Scientist: The target is acyl carrier protein from Flavobacteriales. What is its binding site like?

Colleague: It is a largely helical, hydrophobic patch flanked by acidic residues. All structures and outcomes here are computed predictions, not laboratory measurements.

Scientist: The target sequence is: MITIEAFIEKLEEEFEDIEKGTLHPDFDYRKIENWGSMHALIIIALVDTEFDISLSGSDLQNTQTINDLYKVIETKMKASD

The starting design, a 79-residue minibinder, is: SLRRGARVIREIFALADLPEDDAREVIGIYERGEFDQAVARMGELAASAFARESPDPGMTDRVRRAFETLAMRRLRRAQ

What happens with M59H and R73H, both in the binder's helix 4?

Colleague: That variant is predicted to bind worse. M59 lies against the target's F15, E16 and D17, whereas histidine moves to target M38. H73 hydrogen-bonds to target D48 but lacks arginine's salt bridges to D48 and D52. Either mutation could be responsible.

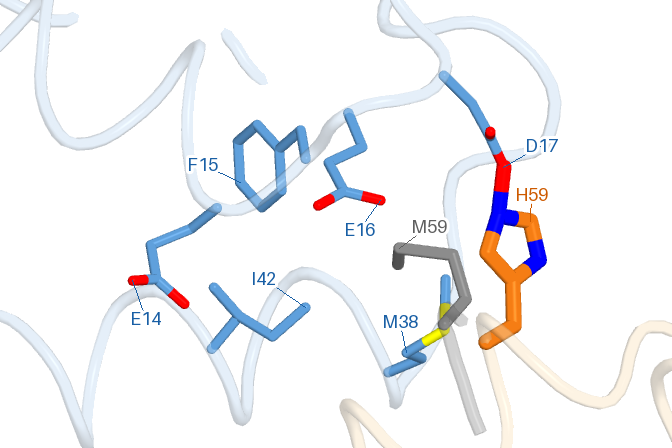
M59H near target F15, E16, D17 and M38, with the old side chain gray, the new one orange and target residues blue. Only one of the repeated predictions is pictured each time, with dashes for its possible hydrogen bonds; the description keeps to bonds found in a majority of the models.

Scientist: And L15P in helix 1 with R62E in helix 4?

Colleague: Predicted binding is far worse, with no reliable placement of the binder. Originally, L15 touches target I44 and R62 forms salt bridges with target E14 and E16. Proline may distort the helix, and glutamate may repel those acids.

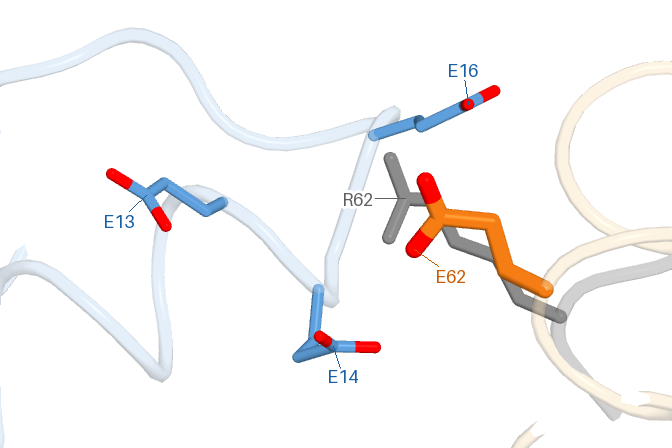
R62E beside target E13, E14 and E16.

Scientist: What about M59V alone?

Colleague: It is predicted to be harmful. Valine trades the target's F15–D17 loop for M38, and binder A66 loses target I42. The shorter side chain probably cannot reach the loop.

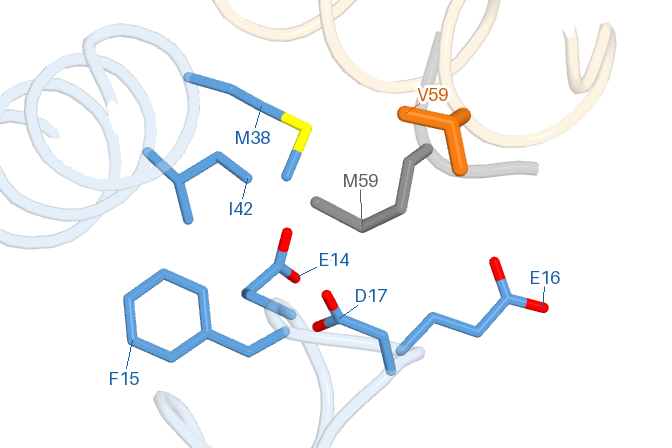
M59V with target F15, E16, D17 and M38.

Scientist: How does R74E, farther along helix 4, fare?

Colleague: It is predicted to bind far worse, and its pose is uncertain. Arginine pairs with target D48, touches target S54 and hydrogen-bonds to the backbone of target L55. Glutamate would likely be repelled by D48.

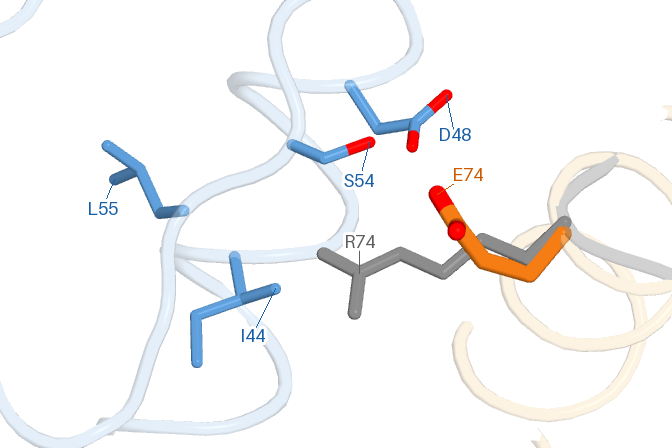
R74E, overlaid on the earlier design's pose, near target D48, S54 and L55.

Scientist: What does S54H do in the binder's loop before helix 4?

Colleague: The variant is predicted to bind better and becomes the working design. Serine only grazes target M38, while the larger histidine rests against target N34, plausibly extending the interface. The gain comes despite binder D56 now lying near the like-charged target D17.

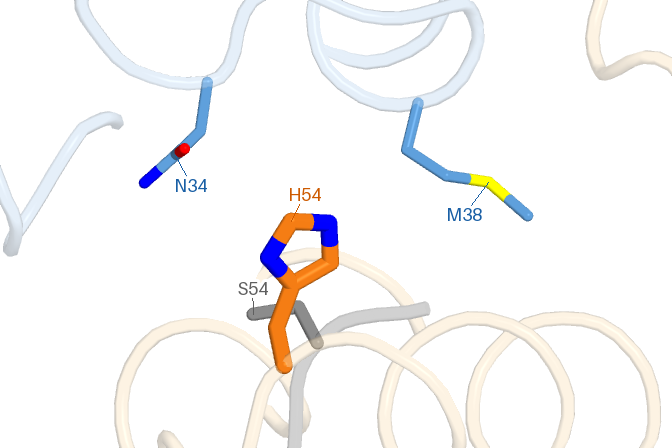
Binder S54H with target N34 and M38.

Scientist: And L15I in helix 1 with V26S in helix 2?

Colleague: Together they are predicted to be helpful, and both join the working design. Isoleucine keeps leucine's contact with target I44 and adds L41. Position 26 makes no lasting target contact either way, so improved hydrophobic packing is a reasonable guess, but neither mutation is isolated.

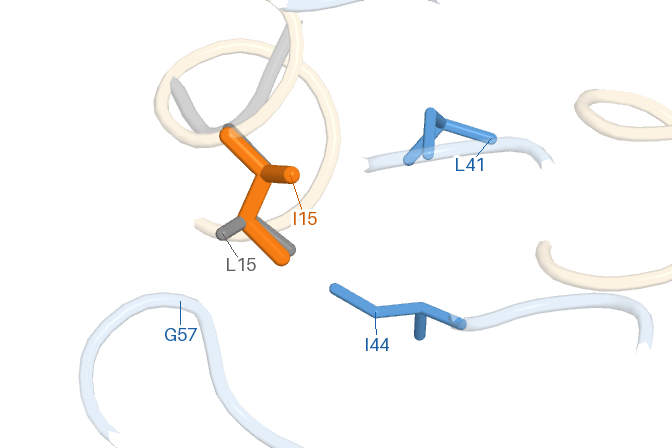
L15I beside target L41 and I44.

Scientist: What about A16N and D17R, where the binder's helix 1 runs into a loop?

Colleague: That pair is predicted to be very harmful. A16 touches target M38 and makes a backbone hydrogen bond to target S37; asparagine merely brushes L41 and I44. Binder residue 17 stays marginal, shifting from target S37 to Q61. Binder I15 and L18 also lose their packing, suggesting the whole segment is displaced.

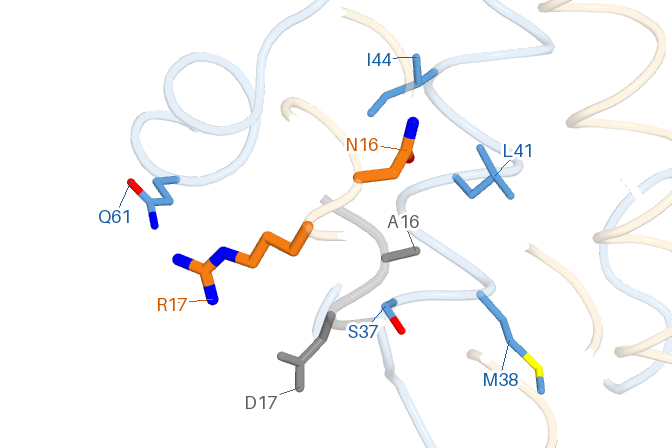
Binder A16N and D17R with target S37, M38, L41, I44 and Q61.

Scientist: And A46M in helix 3 with R73N?

Colleague: This variant is predicted to bind far worse. Methionine reaches target L41 where alanine only skimmed M38, but binder A16 and L18 lose M38. N73 hydrogen-bonds to target D48, giving up the salt bridges and the contact with T49. The cost could arise at either site.

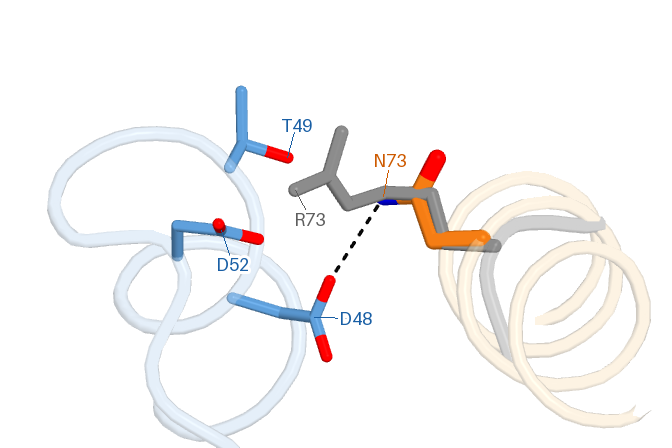
R73N near target D48, T49 and D52.

Scientist: What happens with R73K plus the loop mutation D56P?

Colleague: Predicted binding is again far worse. Yet lysine keeps the salt bridges to target D48 and D52, and proline replaces a like-charge approach to target D17 with packing. Target T49 is lost, as are binder contacts from I15 to L41 and from A16 and L18 to M38. Favorable charges apparently are not enough.

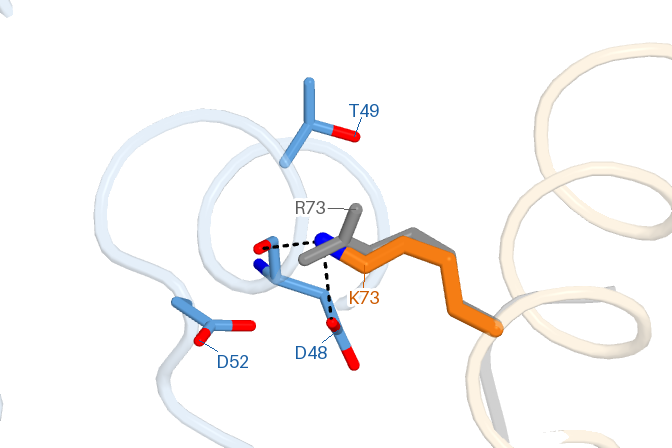
R73K near target D48, T49 and D52.

Scientist: How about F50Y in helix 3?

Colleague: It is predicted to be harmless, but offers no clear gain and is not kept. Either ring lies against target M38, so the hydroxyl seems tolerated.

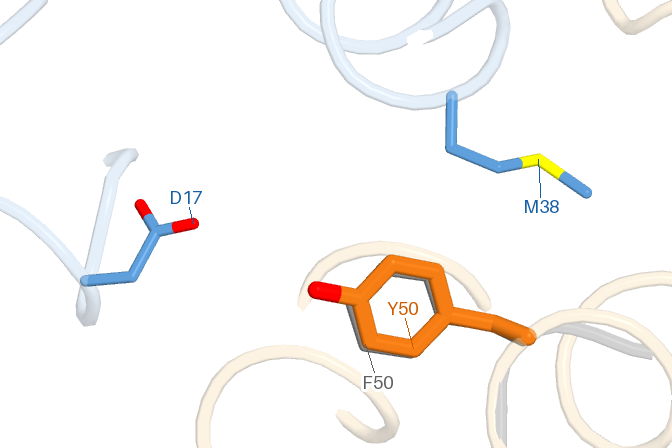
F50Y with target D17 and M38.

Scientist: And V63L in helix 4?

Colleague: Leucine is predicted to bind worse. It keeps target M38 and adds I42, but binder A16 and L18 lose M38, and A16 loses its hydrogen bond to target S37. The extra bulk may push that segment away.

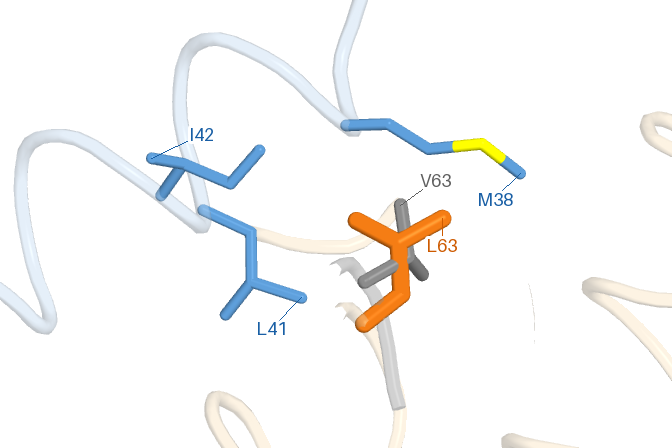
V63L among target M38, L41 and I42.

Scientist: What about A16I with F50D?

Colleague: The combination is predicted to be harmful. I16 contacts target S37, M38 and L41 but loses the backbone hydrogen bond. D50 still meets target M38, putting a charge against a nonpolar side chain. Binder M59 also slips off target F15 and E16. The two mutations' effects cannot be separated.

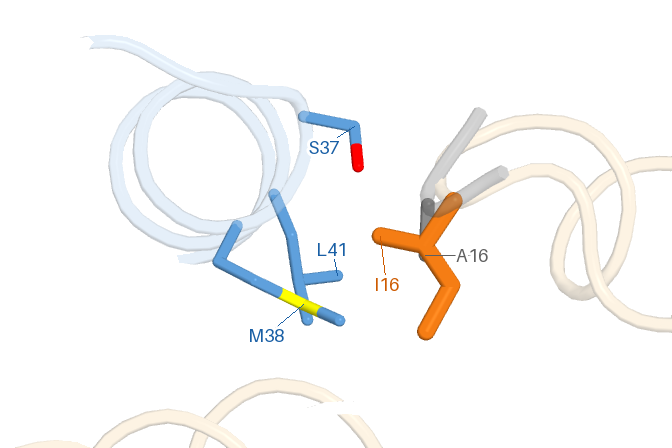
A16I beside target S37, M38 and L41.

Scientist: And G58K with M59R, at the start of helix 4?

Colleague: They are predicted to make binding far worse. Glycine's faint contact with target E16 disappears. R59 forms a salt bridge with target D17 but abandons methionine's contacts with F15, E16 and H39, and packing around binder A16 loosens. An ion pair may be poor compensation for that fit.

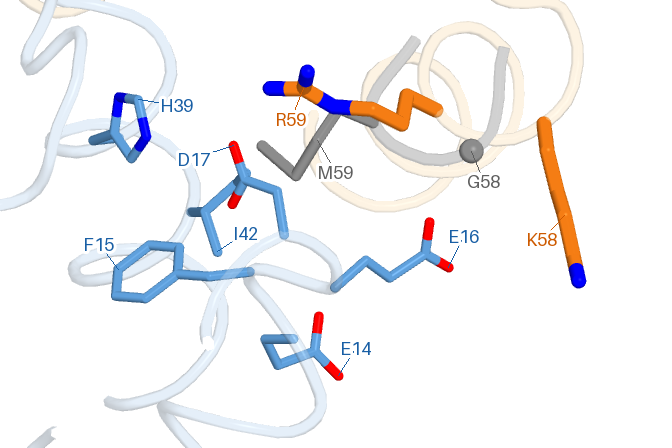
M59R and G58K near target F15, E16, D17 and H39.

Scientist: What does M59Y do alone?

Colleague: It is predicted to be very harmful. Tyrosine touches target F15, H39 and I42 and hydrogen-bonds to H39, but leaves E16 and D17. No replacement tried here covers that whole target loop, which suggests that methionine's length and flexibility matter.

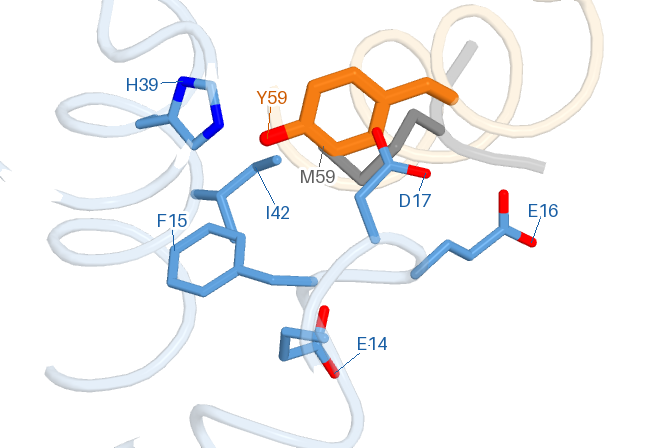
M59Y with target F15, E16, D17, H39 and I42.

Scientist: How does I12R in helix 1 fare?

Colleague: That variant is predicted to bind far worse, without a dependable pose. I12 hardly reaches target L41, so direct contacts explain little. Arginine might disturb the binder's own packing.

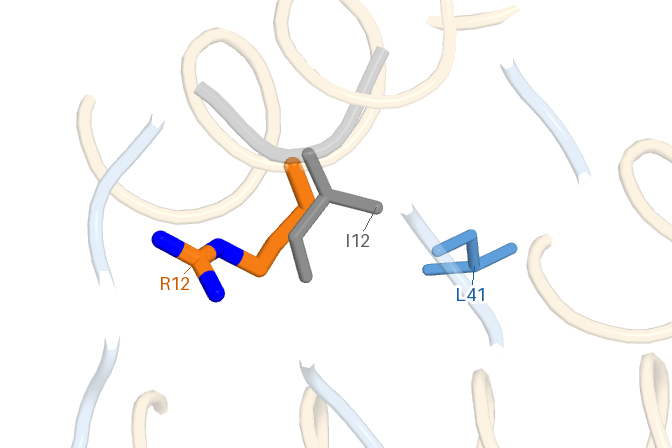
I12R near target L41.

Scientist: And L70Y in helix 4?

Colleague: Tyrosine is predicted to be strongly harmful. Like leucine, it meets target L41, I44, A45 and D48. However, binder R73 loses target T49, and R74 loses target S54 and its salt bridge to D48. The larger ring may crowd those arginines out of position.

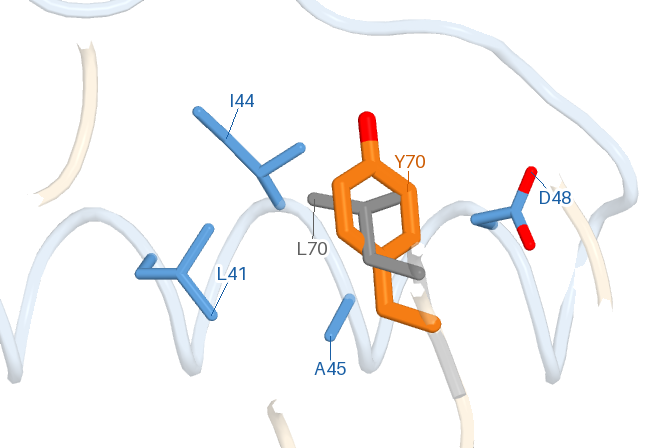
L70Y against target L41, I44, A45 and D48.

Scientist: What about F67A, a helical turn earlier?

Colleague: It is predicted to bind better and enters the working design. Alanine nearly gives up phenylalanine's contact with target L41, and binder L70 loses L41 too. In exchange, binder I15 reaches target A40, A46 reaches target M38, and A66 reaches target L41. Removing the ring may let the surfaces settle closer.

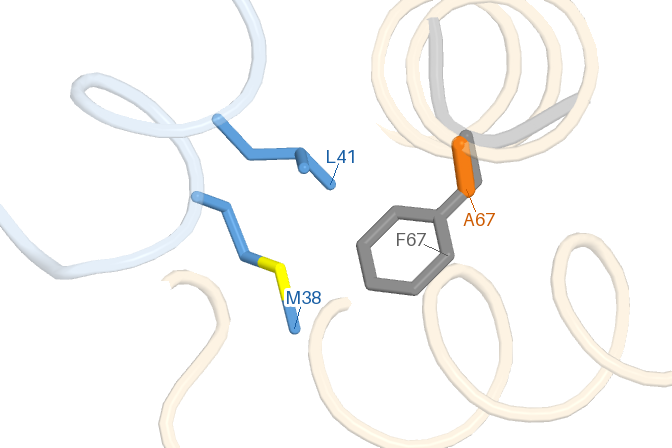
F67A with target M38 and L41.

Scientist: And F50Y combined with R74N?

Colleague: Predicted binding is about unchanged, so neither is kept. Y50 still touches target M38. N74 replaces arginine's salt bridge and its contacts with target S54 and L55 with a hydrogen bond to target D48. In this setting, position 74 apparently need not be positive.

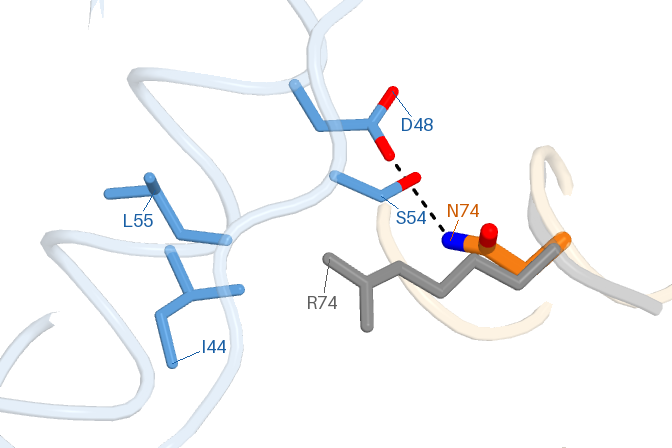
R74N near target D48, S54 and L55.

Scientist: Which design ranks best overall?

Colleague: The one carrying L15I, V26S, S54H and F67A. It is predicted to bind far better than the start, with a confidently modelled interface.

Its sequence is: SLRRGARVIREIFAIADLPEDDARESIGIYERGEFDQAVARMGELAASAFAREHPDPGMTDRVRRAAETLAMRRLRRAQ

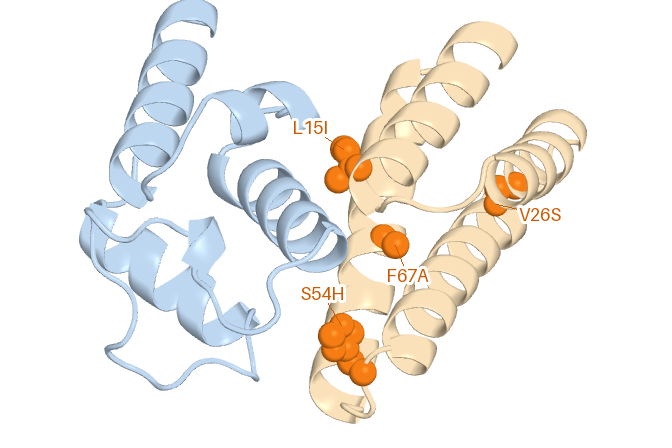
The final complex, with the target pale blue, the binder pale orange and side chains that differ from the start as orange spheres.

Scientist: So what does this target want from a binder?

Colleague: The predictions favor closely fitted nonpolar side chains over target M38, L41, I42 and I44. On the binder, that means isoleucine at 15, alanine at 16 and 67, valine at 63, leucine at 70 and an aromatic ring at 50. At the edges, they favor flexible M59 against the target's F15–D17 loop and H54 against target N34.

Binder R62 meets the acidic flank at target E14 and E16, while R73, R74 and R77 meet the other at target D48 and D52. The case for R62 and R73 rests on paired mutations, R77 is never varied, and position 74 can accept asparagine alongside F50Y.

The predictions disfavor a negative charge facing those acids, arginine at 12, and extra bulk at 63 or 70. A new contact tends not to pay when neighboring residues lose theirs.